Mutating a minibinder against an ArsR-type protein

The target was an HTH arsR-type domain-containing protein from Actinomycetes.

Target sequence: MLRTPTDETRLRILAWLKEPPAAADGVTADAVAERFSLPRPVAVTHLRLLEATGMLRTSRSAGRVRYHRDDVRIAEVARMFEKGW

Starting binder: MELSEKELEELAEAIKAGDDRRFEKAVEKIFDKHAKKMSKALKKVLARKFLAKLKEFRKEQGEAAILSAVEELVKSIARQLKKVIKEFEKKQ

In silico complex, binder last:
């Protein structure tokens, strides 16, 4: 199965979230939309999907929702591959 | 043993692309390099087993989770590959 353009966009968002200052501060939906030239609703959809799977967590700062990588959860998911061998 | 940066990257790229054949070939090449006494038939059987596990894992966790965790997943795959190679070597 080949990756869709939508899948690549989420990979680019995740890669960006590893880089400072996003890694430290998280990002807003507006920042994602601007960074990747997306309509804001599209950025929100990507972020909500990543949050729903547990890959992102949210915080509130200055009245705005910020999305962060959940590195603990990401590592936990990856380790599940090793179960059942 | 340790897998090289190139080997890890090829696994990651195959996973990100969803390219089953590319993933199988990447695993076979790792066996070619790190388990030279392993028969070609066994390399293919084991590579197919790793692919089957990956496909089951992708179905269980979902695509977004796989793409989010690709780098960590490759580390998990590498650990299992090392384990299989070590077990093969013990039986030589």
């Amino acid at each position: 199965m080949l990756r869709t353009p939508t899948d690549e966009t989420r990979l680019r968002i995740l890669a960006w979230l590893k880089e400072p200052p996003a890694a430290a501060d998280g990002v807003t939906a507006d920042a994602v939309a601007e960074r990747f030239s997306l309509p804001r609703p599209v950025a929100v959809t990507h972020l909500r999907l990543l949050e729903a799977t547990g890959m992102l967590r949210t915080s509130r700062s200055a009245g705005r929702v910020r999305y962060h990588r959940d590195d603990v959860r990401i590592a936990e998911v990856a380790r599940m591959f090793e179960k059942g061998w | 043993m340790e897998l090289s940066e190139k080997e890890l990257e090829e696994l990651a790229e195959a996973i990100k692309a969803g390219d089953d054949r590319r993933f199988e070939k990447a695993v076979e090449k790792i066996f070619d390099k790190h388990a030279k006494k392993m028969s070609k038939a066994l390399k293919k059987v084991l590579a197919r087993k790793f692919l089957a596990k990956l496909k089951e894992f992708r179905k269980e966790q979902g695509e977004a989770a796989i793409l989010s965790a690709v780098e960590e997943l490759v580390k998990s795959i590498a650990r299992q590959l090392k384990k299989v190679i070590k077990e093969f070597e013990k039986k030589q």

Nothing was tested at the bench; all structures and effects on binding are model predictions.

The first candidate changed binder arginine 48 to glutamate, serine 68 to glutamate and arginine 79 to lysine. Arg48 had no steady contact, Ser68 lay against target Leu14 and Met55, and Arg79 formed a salt bridge with target Glu82. It scored far below the starting design, which stayed the template. No reliable pose emerged, perhaps because Glu68 brought a charge into hydrophobic surroundings.

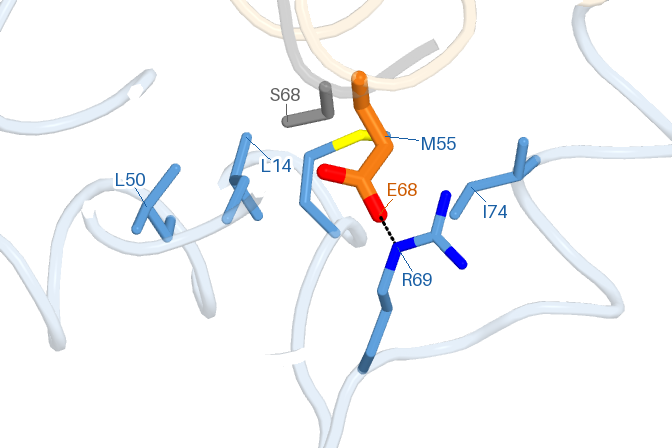
Serine 68 to glutamate near target Leu14 and Met55, with the old side chain gray, the new one orange and target residues blue. Dashes in these pictures mark polar contacts in a single prediction; the text counts only contacts that most of the models share.

Next came arginine 58 to glutamine, serine 76 to asparagine and isoleucine 77 to asparagine. Arg58 sat near the like-charged target Arg3, Ser76 hydrogen-bonded to target Glu82 and the Ala78 backbone, and Ile77 rested on target Phe81. Binding was predicted to weaken greatly, and the model could not place the binder with confidence. An amide probably made a poor substitute for isoleucine against an aromatic ring.

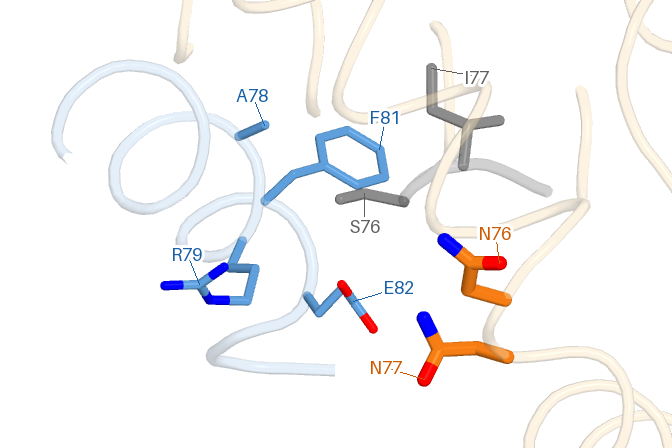
Serine 76 and isoleucine 77 to asparagine, overlaid on the earlier pose near target Ala78, Phe81 and Glu82.

The third candidate carried phenylalanine 57 to leucine, alanine 64 to glutamate and lysine 90 to alanine. Phe57 had covered target Val77, Met80 and Phe81, Ala64 touched target Leu49, and Lys90 had no lasting partner. It scored above the template and replaced it. Leu57 still met target Met80 and Phe81, while Glu64 reached target Thr6 and paired with Arg10. Binder Phe50 also gained target Phe81, and binder Gln61 a hydrogen bond to target Arg73. The helices may have seated better, though no mutation could be credited alone.

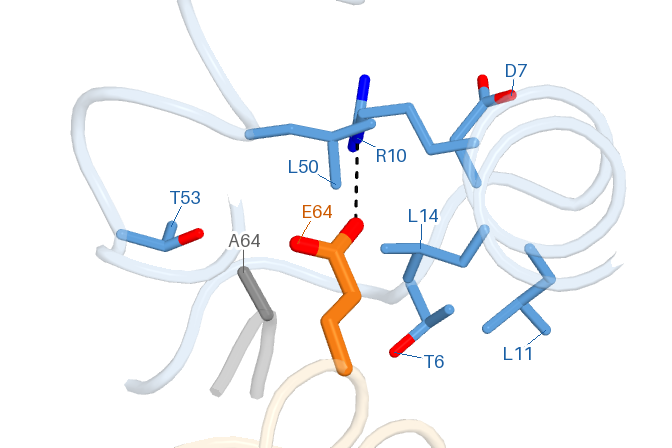
Alanine 64 to glutamate near target Thr6 and Arg10.

On helix 3, leucine 54 went to aspartate and glutamine 61 to methionine, along with arginine 79 to valine on helix 4. Leu54 only grazed target Phe81, Gln61 contacted target Arg73, Val77 and Met80, and Arg79 paired with target Glu82. The result fell far below the template, without a dependable pose. Aspartate beside a phenyl ring was a plausible liability, and methionine could not reproduce the glutamine's hydrogen bond.

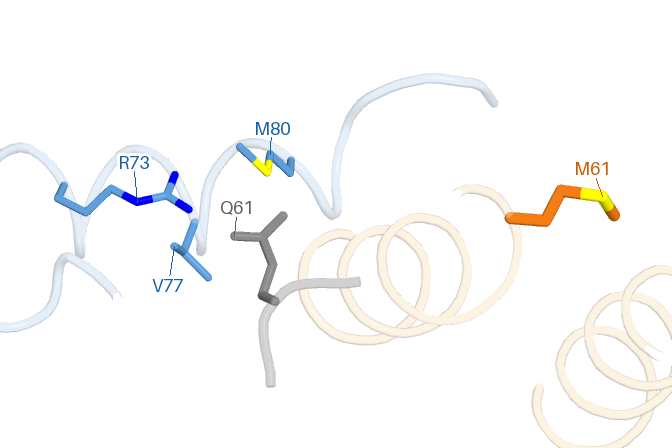
Glutamine 61 to methionine, overlaid on the earlier pose near target Arg73, Val77 and Met80.

Another candidate combined lysine 49 to methionine, serine 76 to arginine and arginine 79 to glycine. Lys49 brushed target Trp85, while Ser76 and Arg79 both engaged target Glu82. The model predicted weaker binding. Arg76 took over the salt bridge, but lost the hydrogen bond to the target's Ala78 backbone and approached the target's own Arg79. Repulsion there, or glycine loosening helix 4, could explain the decline.

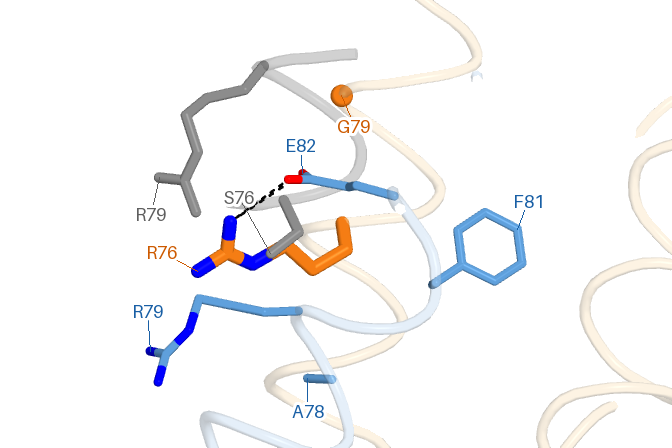
Serine 76 to arginine and arginine 79 to glycine near target Ala78, Arg79 and Glu82.

Three helix 3 mutations followed: phenylalanine 50 to tryptophan, arginine 58 to lysine and lysine 59 to isoleucine. Phe50 lay against target Phe81 and Trp85, Arg58 hardly reached target Arg3, and Lys59 held no contact. This scored far below the template and gave no trustworthy complex. The larger indole may not have fitted against the target's rings.

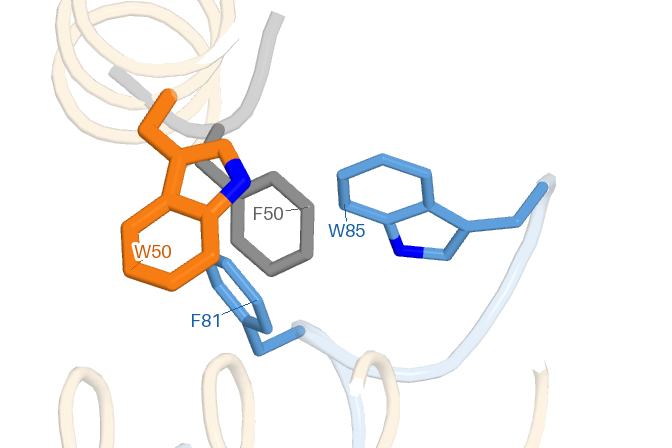
Phenylalanine 50 to tryptophan, overlaid on the earlier pose beside target Phe81 and Trp85.

The seventh candidate took phenylalanine 50 to methionine, leucine 54 to arginine and leucine 67 to isoleucine. The first two sat by target Phe81, and Leu67 touched target Leu11. Predicted binding weakened sharply, and the pose was uncertain. As with aspartate earlier, a charge at position 54 may have disrupted a nonpolar part of the binder.

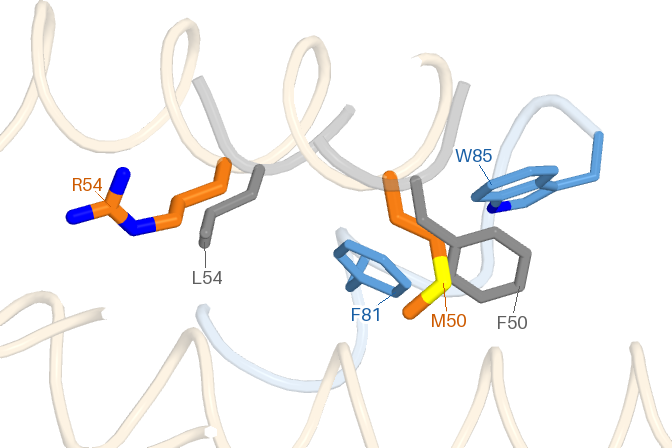
Phenylalanine 50 to methionine and leucine 54 to arginine, overlaid on the earlier pose near target Phe81 and Trp85.

Then lysine 53 went to arginine, glutamine 61 to histidine and glutamate 64 to serine. Lys53 lay along target Phe81 and Trp85 and hydrogen-bonded to the Lys83 backbone; Gln61 bonded to target Arg73, and Glu64 to target Arg10. The candidate scored below the template. His61 preserved the glutamine's contacts, but Ser64 lost the salt bridge, and Arg53 left target Trp85 and bonded to the Met80 and Phe81 backbone instead. Lysine may have suited that aromatic corner better.

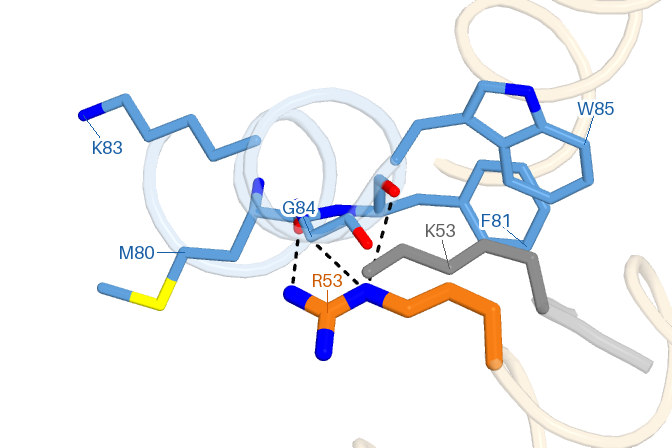
Lysine 53 to arginine among target Met80, Phe81, Lys83, Gly84 and Trp85.

The ninth candidate changed isoleucine 30 to valine, leucine 67 to alanine and serine 68 to leucine. Ile30, on helix 2, had no stable target contact. Leu67 touched target Leu11, and Ser68 now touched target Ile74 and made a backbone hydrogen bond with Arg69. Binding was predicted to strengthen greatly, and this became the template. Leu68 settled among target Thr6, Arg10, Leu11, Leu14, Leu50, Thr53 and Met55, while Ala67 met target Pro5 and Thr6. Leucine probably filled a largely hydrophobic pocket that serine could not, with its smaller neighbor perhaps allowing a closer approach, though their effects were not separated.

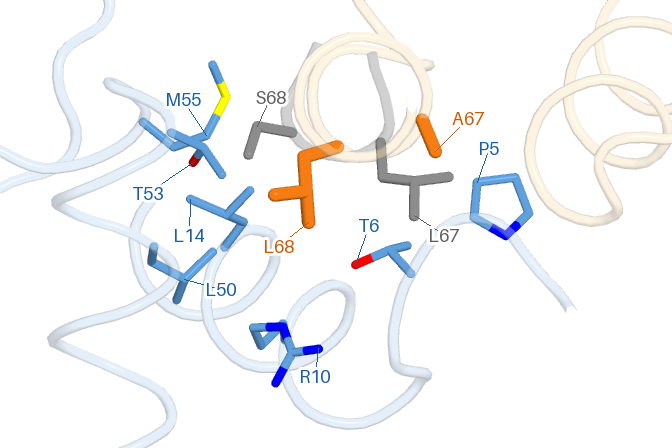
Serine 68 to leucine and leucine 67 to alanine near target Thr6, Leu14, Leu50 and Met55, with the old binder overlaid on the new pose.

Next were leucine 54 to tyrosine, alanine 65 to valine and alanine 69 to threonine. All had only glancing contacts: Leu54 with target Phe81, Ala65 with target Thr53 and Met55, and Ala69 with target Met55, Ile74 and Val77. The candidate scored above the template, and all three mutations were carried forward. Val65 met target Val77, Thr69 fitted against target Met55, Ile74 and Val77, and Tyr54 remained marginal. The modestly larger, branched side chains at 65 and 69 likely closed gaps left by alanine.

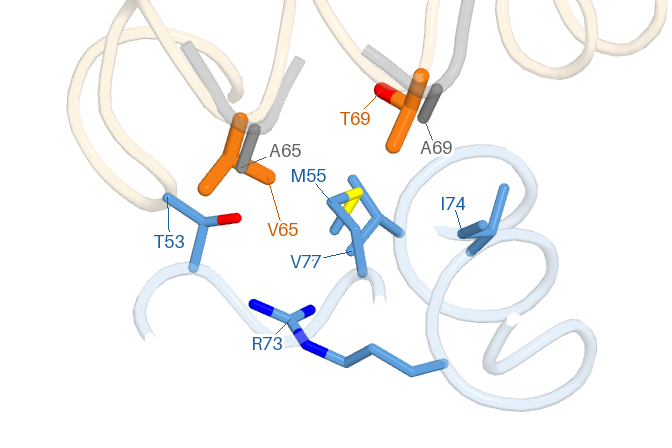
Alanine 69 to threonine and alanine 65 to valine near target Met55, Ile74 and Val77.

The eleventh candidate made isoleucine 15 to tyrosine, phenylalanine 50 to methionine and threonine 69 to serine. Ile15, on helix 1, skimmed target Arg3, Phe50 met target Phe81 and Trp85, and Thr69 lay on the patch around target Ile74. It landed far below the template. Tyr15 made no steady contact and Met50 kept both aromatic partners, but Ser69 only brushed target Met55 and Val77. Losing threonine's methyl group may have reopened a gap.

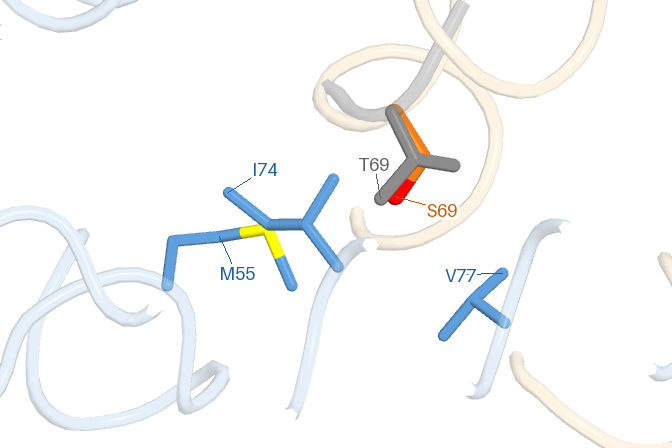
Threonine 69 to serine beside target Met55, Ile74 and Val77.

Tyrosine 54 to phenylalanine came with leucine 57 to valine and glutamate 64 to methionine. Tyr54 grazed target Phe81, Leu57 rested on target Met80 and Phe81, and Glu64 paired with target Arg10. Weaker binding was predicted. Phe54 contacted target Phe81, Val57 kept leucine's partners, and Met64 moved to target Thr53. The salt bridges from binder positions 63 and 64 both disappeared, possibly reflecting a shift in how the binder sat.

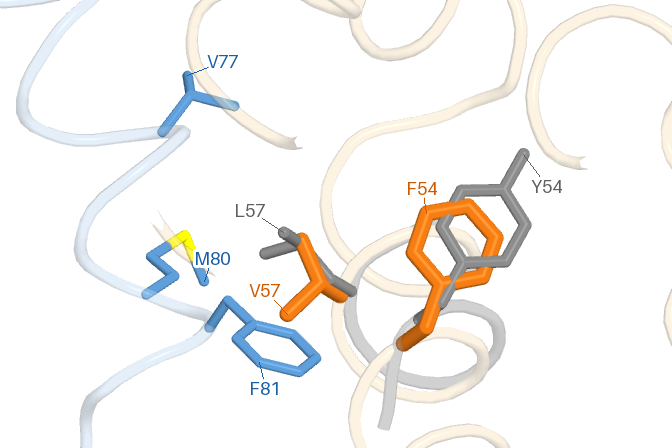
Leucine 57 to valine and tyrosine 54 to phenylalanine near target Met80 and Phe81.

The following candidate changed alanine 17 to tyrosine, glutamate 63 to glutamine and threonine 69 to isoleucine. Ala17 was barely within reach of target Arg3, Glu63 formed a salt bridge with it, and Thr69 touched target Met55, Ile74 and Val77. It scored below the template. Tyr17 stayed peripheral, Gln63 turned to target Pro5, and Ile69 added target Ala78. However, binder Gln61, Val65 and Leu68 lost target Arg73, Val77 and Thr53, respectively, suggesting that isoleucine was bulky enough to displace its neighbors.

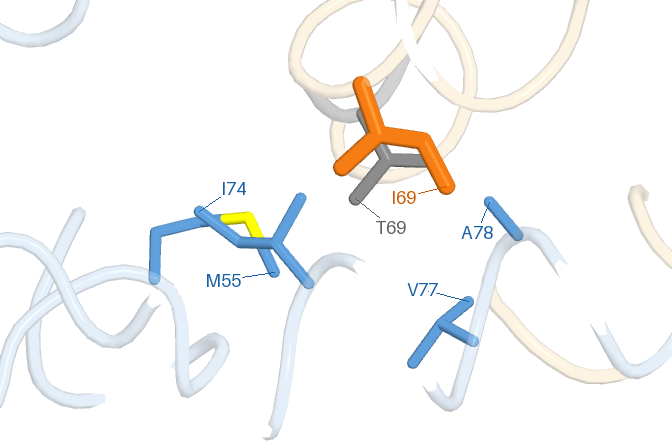
Threonine 69 to isoleucine near target Met55, Ile74, Val77 and Ala78.

Glutamine 61 to glycine was then combined with isoleucine 77 to phenylalanine and arginine 79 to phenylalanine. The old residues engaged target Arg73 and Val77, Phe81, and Arg79 and Glu82, respectively. Predicted binding was much weaker. Gly61 lost the hydrogen bond, Phe79 found no partner, and Phe77 met target Trp85 instead of Phe81, which binder Phe50 also lost. The extra ring may have disturbed the aromatic cluster.

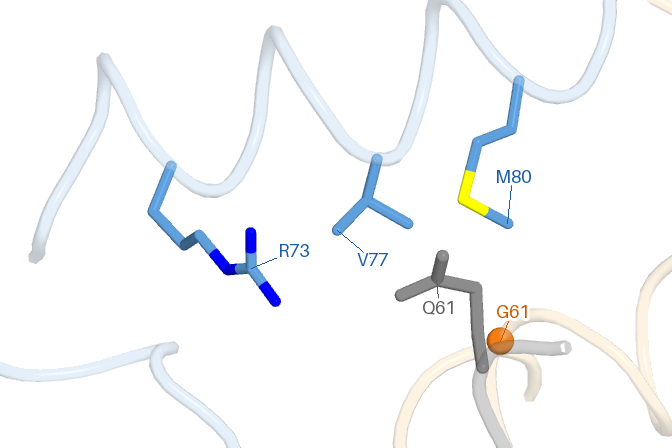
Glutamine 61 to glycine near target Arg73, Val77 and Met80.

The fifteenth candidate carried glutamate 63 to isoleucine, glutamate 64 to arginine and arginine 79 to alanine. These residues had formed salt bridges with target Arg3, Arg10 and Glu82, respectively. It scored about level with the template, which was retained. All those bridges vanished, Ile63 touched target Pro5, and Arg64 sat near the like-charged target Arg10. The ion pairs apparently contributed little overall, although new packing and relief of the repulsion between binder Arg79 and target Arg79 may have compensated. Their loss alone was thus a doubtful explanation for earlier declines.

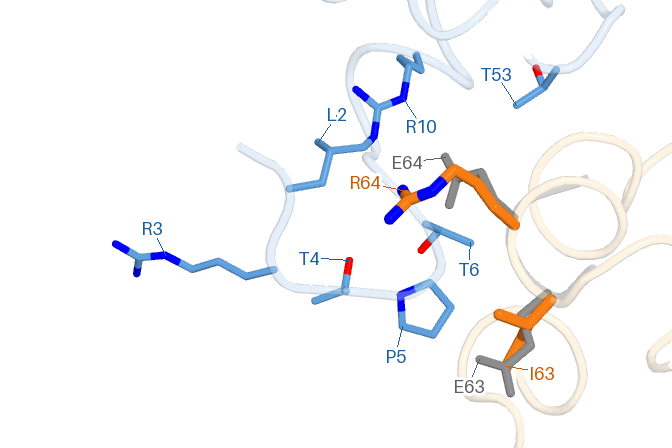
Glutamate 64 to arginine and glutamate 63 to isoleucine near target Arg3, Pro5 and Arg10.

Next, lysine 53 went to glutamine, tyrosine 54 to phenylalanine and valine 65 to aspartate. Lys53 contacted target Phe81, Lys83 and Trp85, Tyr54 skimmed target Phe81, and Val65 lay on target Val77. The candidate fell far below the template, with no credible pose. Aspartate probably suited that nonpolar contact poorly, and glutamine lacked lysine's reach and charge.

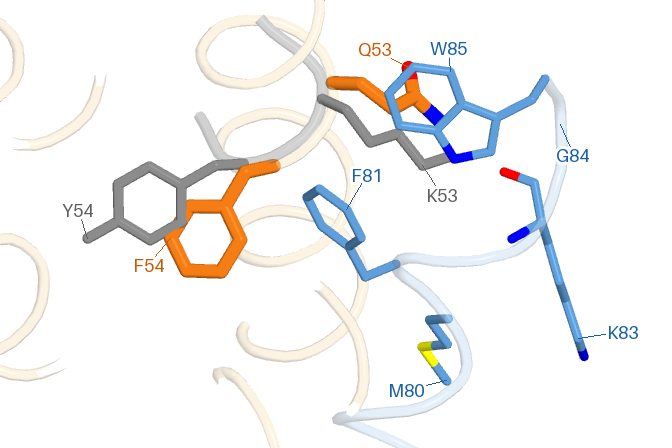
Lysine 53 to glutamine and tyrosine 54 to phenylalanine, overlaid on the earlier pose near target Phe81, Lys83 and Trp85.

Another candidate changed lysine 16, glutamate 64 and leucine 68 each to isoleucine. Lys16 touched target Leu11 and made a backbone hydrogen bond with Arg3, Glu64 paired with target Arg10, and Leu68 occupied the pocket at target Leu14. The mutations were predicted to weaken binding. Ile16 lost its hold, Ile64 met target Thr53, and Ile68 stayed in the pocket but traded target Thr6 for Ile74. The pocket's shape may favor leucine over its isomer, though the loss at position 16 could matter too.

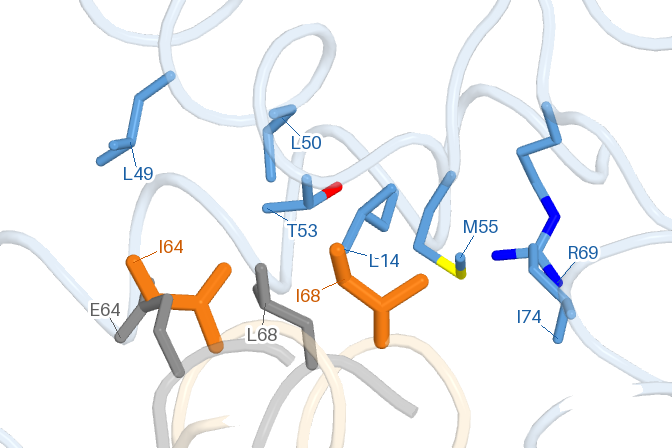
Leucine 68 and glutamate 64 to isoleucine near target Leu14, Leu50, Thr53, Met55 and Ile74.

On helix 4, isoleucine 66 went to lysine, alanine 67 to valine and glutamate 72 to asparagine. Ile66 grazed target Val77, Ala67 sat against target Thr6, and Glu72 paired with target Arg69 while touching Ile74. This scored far below the template, and its placement was unreliable. Lysine may have disturbed the binder's own packing, or valine may have fitted poorly beside target Thr6.

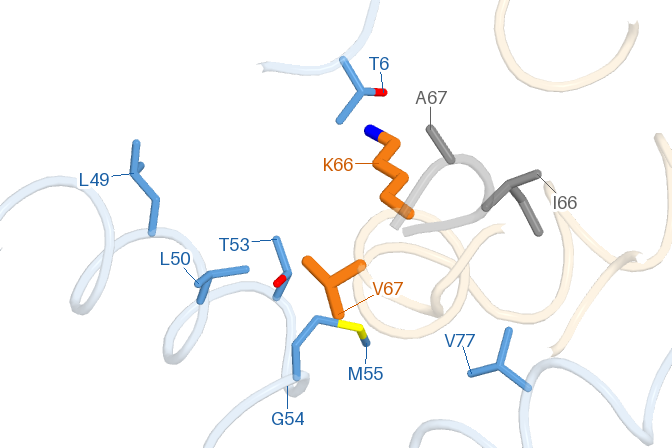
Alanine 67 to valine and isoleucine 66 to lysine, overlaid on the earlier pose near target Thr6 and Val77.

The nineteenth candidate changed valine 65 to histidine, serine 76 to phenylalanine and arginine 79 to glutamine. Val65 touched target Val77, Ser76 hydrogen-bonded to target Ala78 and Glu82, and Arg79 also engaged target Glu82. Binding was predicted to weaken greatly, with no convincing pose. Rings at 65 and 76 probably crowded close contacts, and phenylalanine lacked serine's hydroxyl.

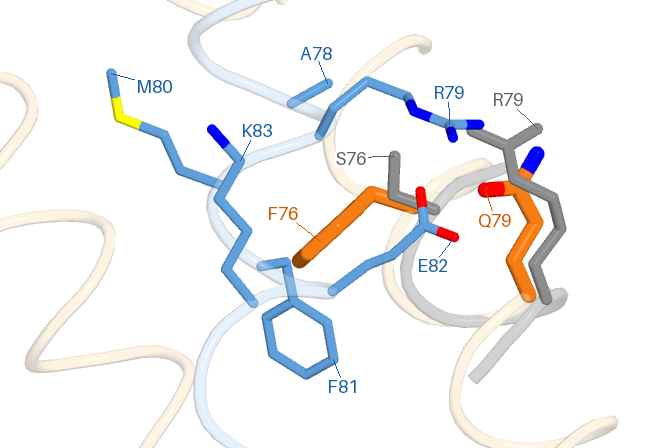
Serine 76 to phenylalanine and arginine 79 to glutamine, overlaid on the earlier pose near target Ala78, Arg79 and Glu82.

The best design was the tenth candidate, which included the mutations of the third and ninth. It scored far above the starting binder and had a confidently predicted interface.

Final binder: MELSEKELEELAEAIKAGDDRRFEKAVEKVFDKHAKKMSKALKKVLARKFLAKYKELRKEQGEEVIALTVEELVKSIARQLKKVIKEFEAKQ

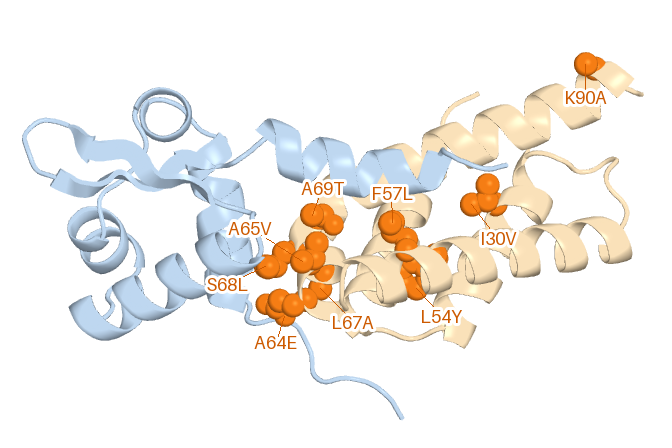
The final complex, with the target pale blue, the binder pale orange and side chains that differ from the start as orange spheres.

Mutations always came in groups, so preferences at single positions remain inferences. The predictions favored a close, mostly nonpolar fit along binder helices 3 and 4. On helix 4, that meant leucine at 68 in the pocket of target Leu14, Leu50, Thr53 and Met55, alanine beside it at 67, and modest branched residues, Val65 and Thr69, against target Val77 and its surroundings. Around target Phe81 and Trp85, the favored arrangement was binder Phe50, Leu57, Leu73 and Ile77, flanked by Lys53 and Gln80.

The favored polar contacts were binder Ser76 with target Ala78 and Glu82, binder Gln61 with target Arg73, and binder Lys16 with target Arg3. Binder Glu71 and Glu72 paired with target Lys18 and Arg69, while the salt bridges from binder positions 63, 64 and 79 appeared replaceable. The predictions argued against charges at binder positions 54, 65, 66 and 68, larger side chains at 50, 76 and 77, and either shrinking or enlarging Thr69.